Side-chain swaps in an antibody against a thiamine-binding domain protein

The target was a thiamine-binding protein domain-containing protein from Eubacteriales: MYGAEIKLVIGEEEDGWGWIMSRMCDDLIESVQQYVMGYYDKILGYEVERMFNEITIRMLSGREDIINDVAGIVEEQVGAKGKIYKLQIRSPLPSENKI

The starting design was an antibody Fv, with heavy and light chains each numbered sequentially: VH: QVHLVQSGAEVKEPGSSVTVSCKASGGFSKNDIVSWVRQAPGQGLEWMGGIFLINGATTSAQRFQGRVTFTADESTTTVYMDLSSLRSDDTAVYYCARSGYRIIFNGGIIIAIGMDSWGQGTLVTVSS VL: EIVMTQSPATLSLSSGERATLSCRASRSVGTSLAWYQQKPGQAPRLLIYDASKRITGFSARFAGSGSGTEFTLTISSLQSEDSAIYYCQQLSGDLPYTFGQGTKVEIK

A model of the two together, with the target as the first chain:
Amino acid sequence: MYGAEIKLVIGEEEDGWGWIMSRMCDDLIESVQQYVMGYYDKILGYEVERMFNEITIRMLSGREDIINDVAGIVEEQVGAKGKIYKLQIRSPLPSENKI
Amino acid sequence: QVHLVQSGAEVKEPGSSVTVSCKASGGFSKNDIVSWVRQAPGQGLEWMGGIFLINGATTSAQRFQGRVTFTADESTTTVYMDLSSLRSDDTAVYYCARSGYRIIFNGGIIIAIGMDSWGQGTLVTVSS
Amino acid sequence: EIVMTQSPATLSLSSGERATLSCRASRSVGTSLAWYQQKPGQAPRLLIYDASKRITGFSARFAGSGSGTEFTLTISSLQSEDSAIYYCQQLSGDLPYTFGQGTKVEIK
Repeated sequence: MYGAEIKLVIGEEEDGWGWIMSRMCDDLIESVQQYVMGYYDKILGYEVERMFNEITIRMLSGREDIINDVAGIVEEQVGAKGKIYKLQIRSPLPSENKI
Repeated sequence: QVHLVQSGAEVKEPGSSVTVSCKASGGFSKNDIVSWVRQAPGQGLEWMGGIFLINGATTSAQRFQGRVTFTADESTTTVYMDLSSLRSDDTAVYYCARSGYRIIFNGGIIIAIGMDSWGQGTLVTVSS
Repeated sequence: EIVMTQSPATLSLSSGERATLSCRASRSVGTSLAWYQQKPGQAPRLLIYDASKRITGFSARFAGSGSGTEFTLTISSLQSEDSAIYYCQQLSGDLPYTFGQGTKVEIK
């Protein structure tokens, strides 16, 4: 079981563009959600949280490629407009491979 | 960081209606949840209800049911609160507020988690 | 309807003291609890959500804790700019999203 926790801030270096940054947060969330909806039967857990211009994405899947695709979408959408300050991907526990 | 601008103060007669508008500069997004909160002079905050912009669903506190309506224009740049059958104890500052949100699996459930942006407030005075 | 009860009604302390504000829910709200700061003539400002998650821009002196029915806001070293009314609000999905009646914090 693969898990991911991604935390990011949009527009942390520019305070005067609050409305633009809020819209960009929502557009990022929509892009991730559209991808996730295409794989809903392969995703065991999915949560997105938005507060101001900060976004947290948490997900669980049996497929590492889905986890990596979501991380790639976030990196692409953030670009130079924000900063990912936590990207943690957890691999399956070794106990699942005994014997 | 989201700028919510509300319509100006109003003085109303008992039994009349008031509409308060709330405009998001650059518009609201589809996932926004907009609540209305009032505060009578010298009193605490009272949640009145709100609107989920993704599907237009509304909810209101029981004490306002039948006399409050929440709407949004088609472009979702402005939301409205309409309060009818006004009484003197409806004199208050009325705030609109946008909530931060959480979307849980399947993308169909949006939960409000805290009102992170507030309008400046609209004083509605109901004269006797 | 979930009733939110705050105590004390007023908290008068000297600068530098620890302020402890209490918020109690009539039924469990899990961690779906927010705290707001309101200064005279201003709209409320969101301070804490999910019981313990502090909003960027508020000092680390502010800390929220609790779950279920009992919640606390602590200000570890009270400063003059902290003088305000503090409200808790439940957002558990049990409508209405009720506020507590507020605790006024003032500096002696």

All structures and binding outcomes here are predictions, and none was checked by experiment.

1. Heavy N106I was expected to be a stronger binder than the starting design. Asn106, in the third heavy-chain loop (CDR-H3), had only grazed target Met37 and Tyr40. Isoleucine packed against both and also against Val36, Ile43 and Tyr46, a largely nonpolar patch where a target helix, loop and strand come together. The gain probably came from covering this patch, since a branched hydrocarbon can be buried there without the cost of stripping water from an amide. This variant became the working design.

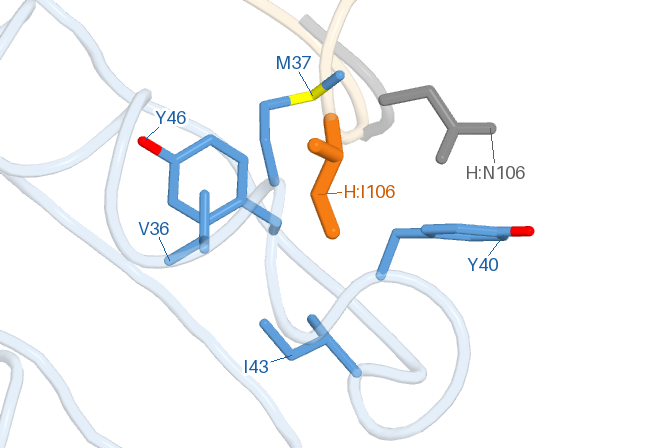
Heavy N106I beside target Val36, Met37, Tyr40, Ile43 and Tyr46, with the old side chain in gray, the new one in orange and the target's residues in blue. In every panel, a dashed line is a polar contact in that particular model; the text follows the consensus of the predictions, so the two can differ.

2. Heavy I103L was inferior to the working design by the score. Ile103 in CDR-H3 made a backbone-to-backbone hydrogen bond with Val48 on a target strand, and leucine kept it. The differences lay elsewhere: heavy Asp32 lost its salt bridge to target Arg50, heavy Tyr101 left target Ile29, and heavy Ile106 left target Val36. Heavy Phe105 gained packing on target Met37 and Tyr46, but heavy Arg102 came near the like charge of target Arg58. Isoleucine branches close to the backbone and favors an extended strand, so it may have held the loop in a better shape. Ile103 was retained.

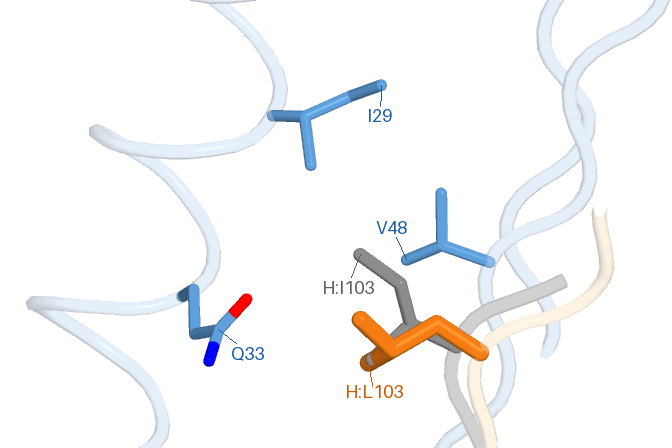
Heavy I103L with target Ile29, Gln33 and Val48.

3. With heavy S29Q, the predicted binding was about the same as before. In the working design, Ser29 of CDR-H1 lay in loose contact with target Ser22, Asp26 and Arg50. The longer glutamine packed against target Arg23 and Asp26. Added contact with these charged side chains seemed to be worth little, perhaps because it was offset by the cost of ordering a flexible residue. The swap was not carried forward.

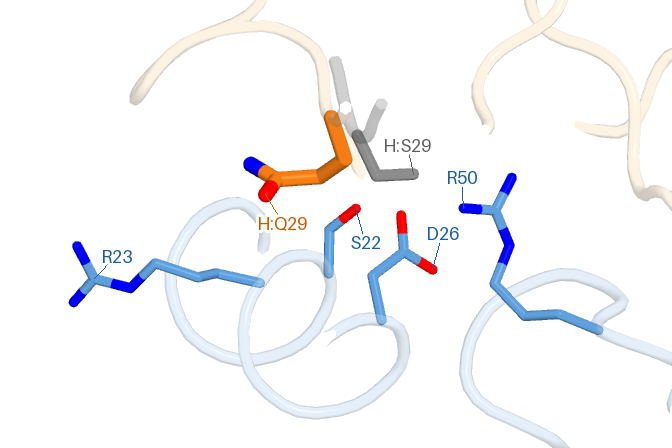
Heavy S29Q with target Ser22, Arg23, Asp26 and Arg50.

4. Heavy K30W + R102L + I106M, together with light Y49S, gave a variant expected to be a far weaker binder. It could not be placed reliably on the target, so only the old contacts offered clues. Heavy Lys30 had formed a salt bridge with target Glu30, and heavy Arg102 had formed salt bridges with target Glu47 and Glu49. Heavy Ile106 had covered the nonpolar patch, while light Tyr49, a framework residue, had hydrogen-bonded to target Glu49 and packed on it and Met51. Removing two positive charges and an aromatic ring plausibly stripped away too much support, though no single swap could be blamed. The working design stood.

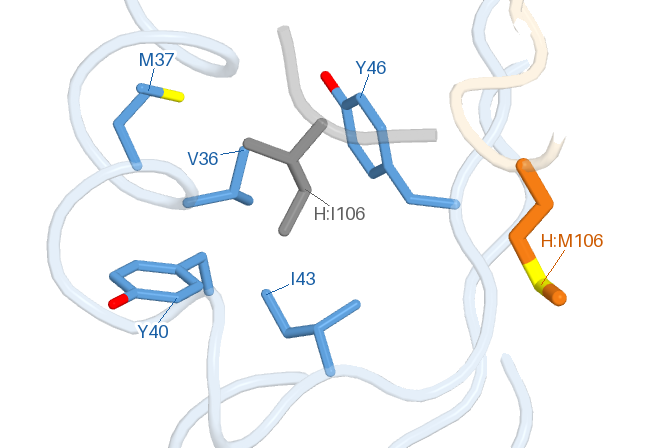
Heavy I106M with target Val36, Met37, Tyr40, Ile43 and Tyr46, the variant laid onto the earlier design's pose.

5. Heavy G100I + Y101D + R102K + I106Y was far inferior by the score. All four swaps lay in CDR-H3, and the model of the complex was too uncertain to show new contacts. Gly100 had sat lightly against target Arg50 and Met51, where isoleucine might not have fitted. Tyr101 had packed on target Ile29 and Arg50, a role ill suited to a short, charged aspartate. Lysine kept the charge of Arg102 but not its broad guanidinium group, and tyrosine put a bulky ring where Ile106 had lain. Any of these could have contributed, and none was kept.

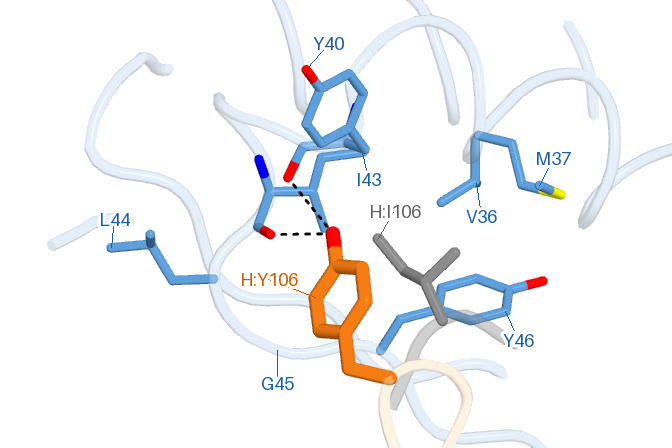
Heavy I106Y with target Val36, Met37, Tyr40, Ile43, Leu44, Gly45 and Tyr46.

6. A far weaker binder was also predicted for heavy S29A + R98N + I106L + I113T. Ala29, like the serine before it, made only faint contact. Asn98 removed a positive charge near target Arg50 but found no steady partner. Leu106 kept most of the nonpolar patch and missed target Ile43. Ile113 in CDR-H3 had packed on target Glu49 and Met51, which the smaller, more polar threonine only brushed, and light Ile55 lost its packing on target Phe52. Thinner nonpolar coverage at both sites was a reasonable explanation, although the swaps were not tested separately. The variant was set aside.

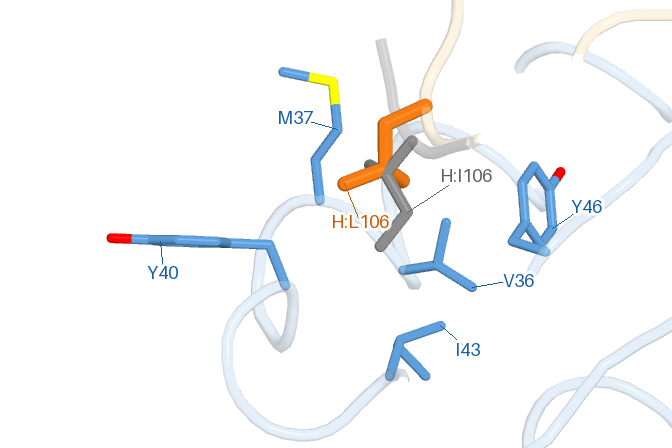
Heavy I106L with target Val36, Met37, Tyr40, Ile43 and Tyr46.

7. Heavy K30N left the score essentially unchanged. Lys30 in CDR-H1 had paired with Glu30 on the target helix, whereas asparagine made no lasting contact with the target. That salt bridge therefore appeared dispensable, as ion pairs often are when water can solvate the separated charges about as well. The working design kept Lys30.

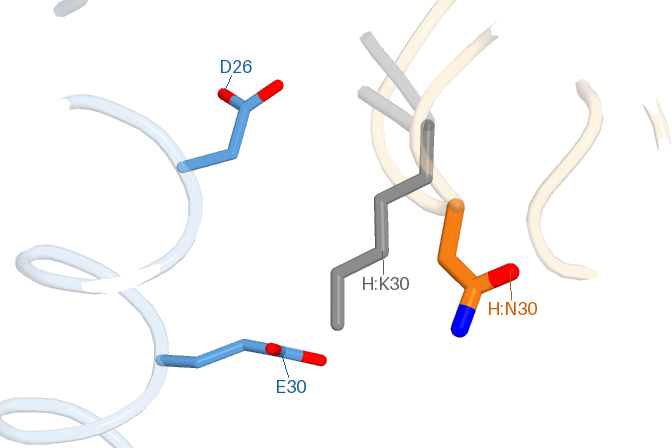
Heavy K30N with target Asp26 and Glu30.

8. Heavy S29G + G100T + I103P, combined with light I55S, was expected to bind far more weakly. No dependable binding pose emerged. Heavy Ser29 and Gly100 had touched the target only lightly, but heavy Ile103 had paired its backbone with target Val48, and light Ile55 in CDR-L2 had packed on target Met51 and Phe52. Proline lacks a backbone amide hydrogen and interrupts strand pairing, while serine offers little nonpolar surface. Both were plausible causes that this combination could not distinguish, and all four swaps were dropped.

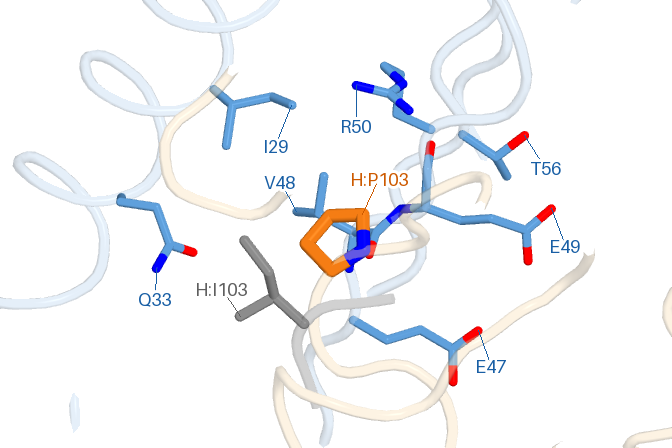
Heavy I103P with target Ile29, Gln33, Glu47, Val48, Glu49, Arg50 and Thr56, the variant laid onto the earlier design's pose.

9. For heavy N31G + D32R + R102F with light I55F, the score marked the variant as far inferior. Its position on the target was again unresolved. Heavy Asn31 had been a marginal contact, but its CDR-H1 neighbor Asp32 had formed a salt bridge with target Arg50, and arginine would turn that attraction into repulsion. Phenylalanine at heavy 102 could not pair with target Glu47 and Glu49, and at light 55 it added bulk beside target Met51 and Phe52. Lost charge complementarity was a likely contributor, though it was not isolated. The working design was unchanged.

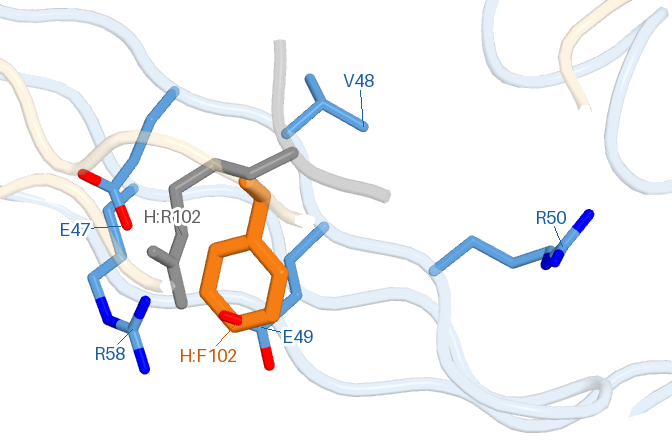
Heavy R102F with target Glu47, Val48, Glu49, Arg50 and Arg58, the variant laid onto the earlier design's pose.

10. Heavy Y101S alone was expected to make a far weaker binder. Serine preserved the backbone hydrogen bond to target Arg50 but lost the tyrosine's packing on target Ile29 and Arg50. Around it, heavy Asp32 lost its salt bridge to Arg50, and heavy Arg102 shifted its packing from target Glu47 to Glu49 and approached target Arg58. New packing of heavy Ile104 on Glu47 and the separation of heavy Arg98 from Arg50 did not compensate. The ring, which spanned the target's helix and strand, seemed to organize its surroundings, and it was retained.

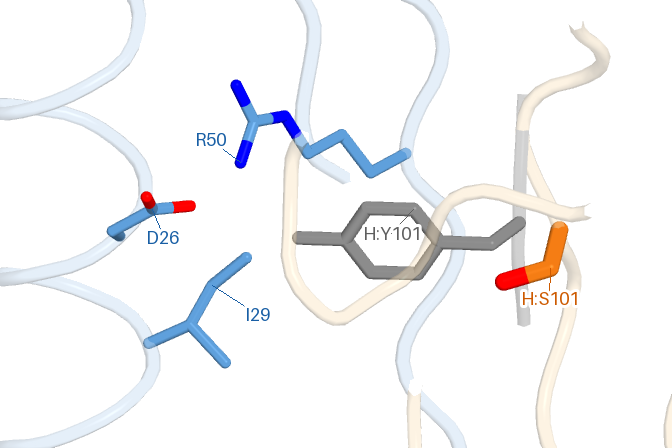
Heavy Y101S with target Asp26, Ile29 and Arg50.

11. Heavy Y101A likewise proved far inferior by the score. The backbone bond to target Arg50 survived, and the side-chain packing again disappeared. This time heavy Ile106 also lost target Val36, Met37 and Ile43, and heavy Arg102 neared target Arg58, although heavy Phe105 gained packing on target Tyr46. Since a small polar residue and a small nonpolar one both fared badly, the missing ring was the likeliest common cause. Tyr101 stayed.

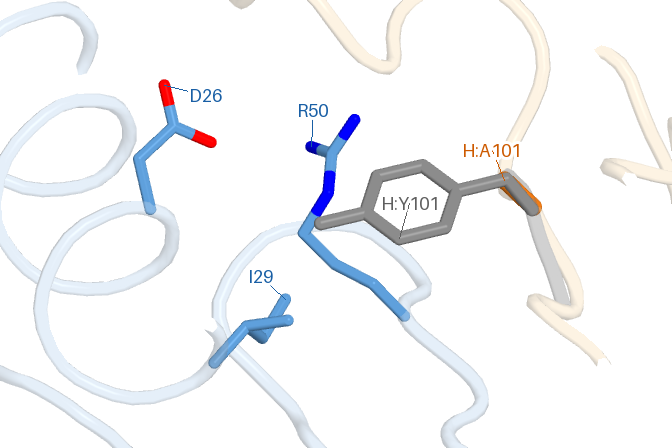
Heavy Y101A with target Asp26, Ile29 and Arg50.

12. The prediction for heavy G107I was a weaker binder. Gly107 in CDR-H3 had skimmed target Gln33 and Met37. Isoleucine made no steady contact of its own, and the adjacent heavy Ile106 lost its packing on target Ile43. A residue branched next to the backbone may have restricted the loop enough to disturb that neighbor, with nothing gained in return. The swap was discarded.

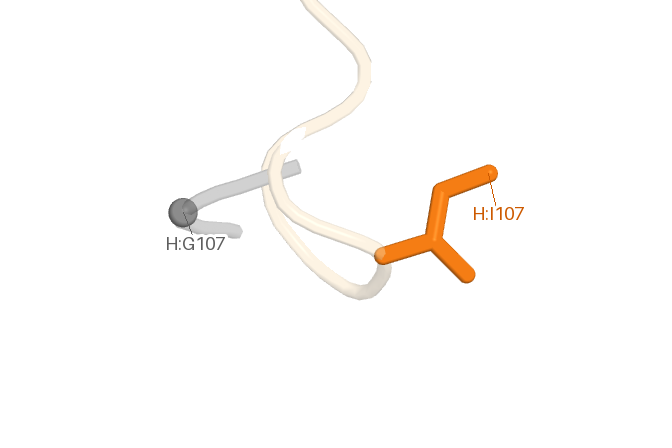
Heavy G107I, with the old binder laid onto the new pose and no target residue near enough to be drawn.

13. Heavy D116E was superior by the score. Asp116, near the end of CDR-H3, had formed a salt bridge with target Arg50, hydrogen-bonded to the backbone of target Phe52, and packed on Met51 and Phe52. Glutamate kept all of these except the packing on Met51. The contacts alone did not explain the gain, though the extra methylene may have let the carboxylate reach its partners with less strain. This variant became the working design.

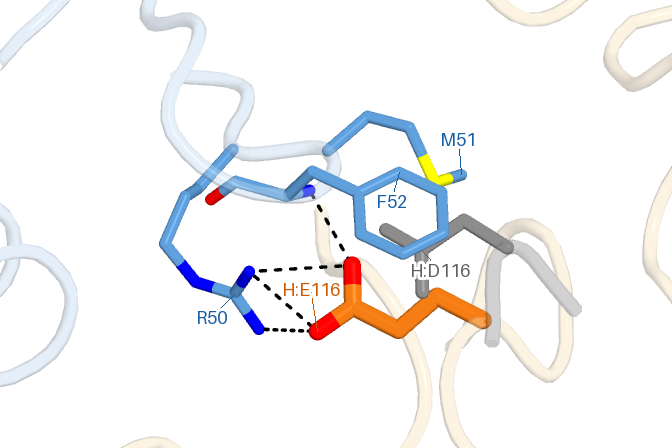
Heavy D116E with target Arg50, Met51 and Phe52.

14. Heavy S99K was expected to be a far weaker binder than this new working design. Ser99 in CDR-H3 had hydrogen-bonded through its backbone to target Arg50, and with lysine there was no trustworthy model of the complex. Lysine has the same backbone groups, so its length or charge was the probable trouble. It could have crowded the base of the loop or added unwelcome positive charge near heavy Arg98 and target Arg50. Ser99 was kept.

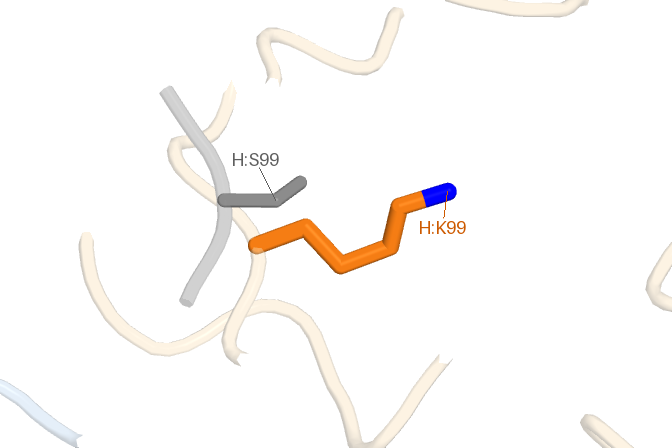
Heavy S99K, with no target residue near enough to be drawn.

15. Heavy F105L + I106Q + G107L, joined with light I55V, was expected to be a stronger binder. In the working design, heavy Phe105 had only brushed target Tyr46. Leu105 packed on target Met37, Tyr40 and Tyr46 and paired its backbone with Tyr46, taking over much of the patch that Ile106 had covered. Gln106 instead hydrogen-bonded to the backbone of target Ile43 and Tyr46 and packed on Leu44 and Gly45. Heavy Leu107 made no steady contact, and light Val55 kept target Phe52 but lost Met51. Elsewhere, heavy Ile103 gained packing on target Val48, and light Tyr49 lost packing on target Glu49. The loop may have benefited from keeping the patch covered while adding hydrogen bonds, but no swap could be credited alone. All four were carried forward.

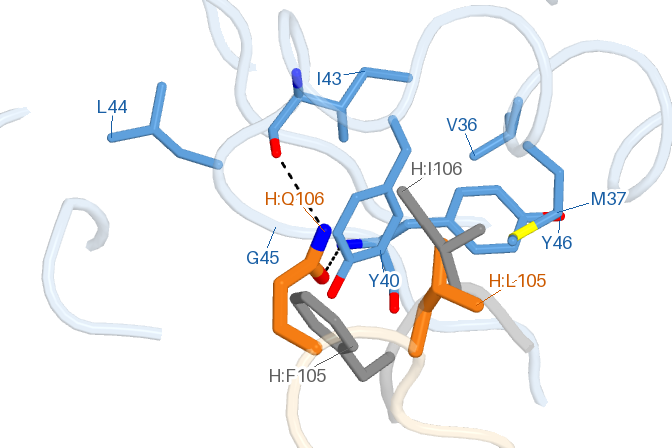
Heavy I106Q + F105L with target Val36, Met37, Tyr40, Ile43, Leu44, Gly45 and Tyr46, the old binder laid onto the new pose.

This last variant was the best overall, with a confidently modelled interface, and it was far superior to the start by the score. It differed from the start by heavy F105L + N106Q + G107L + D116E and light I55V.

The final design was: VH: QVHLVQSGAEVKEPGSSVTVSCKASGGFSKNDIVSWVRQAPGQGLEWMGGIFLINGATTSAQRFQGRVTFTADESTTTVYMDLSSLRSDDTAVYYCARSGYRIILQLGIIIAIGMESWGQGTLVTVSS VL: EIVMTQSPATLSLSSGERATLSCRASRSVGTSLAWYQQKPGQAPRLLIYDASKRVTGFSARFAGSGSGTEFTLTISSLQSEDSAIYYCQQLSGDLPYTFGQGTKVEIK

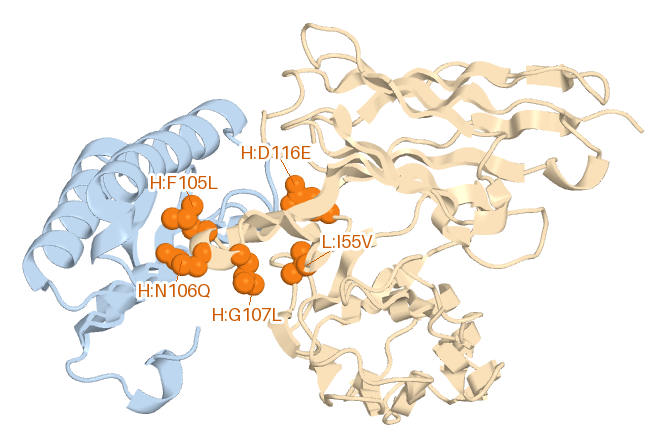
The whole final complex, with the target in pale blue, the binder in pale orange and the side chains that differ from the start as orange spheres.

The predictions favored a CDR-H3 that ran along the target's strand, with the backbones of heavy 101, 103 and 105 paired to target Arg50, Val48 and Tyr46. On that frame they favored the large ring of tyrosine at heavy 101 and isoleucine over leucine at heavy 103. The target patch around Met37, Tyr40 and Tyr46 called for an aliphatic side chain, supplied either by heavy Ile106 or by heavy Leu105 with Gln106 bonding to the target backbone beside it. Around target Arg50, the preferred partners were acidic, with aspartate at heavy 32 and glutamate at heavy 116. The best design also kept heavy Arg102 and light Lys53 paired with target Glu49, and heavy Ile113 and light Leu46, Tyr49 and Val55 over target Met51 and Phe52, although none of these was tested singly.

The predictions argued against small residues at heavy 101, lysine at heavy 99 and a lone isoleucine swap at heavy 107. They also disfavored combinations that removed several charge pairs, thinned the nonpolar packing or put proline in the paired strand. The single swaps tried at heavy 29 and 30 made little difference.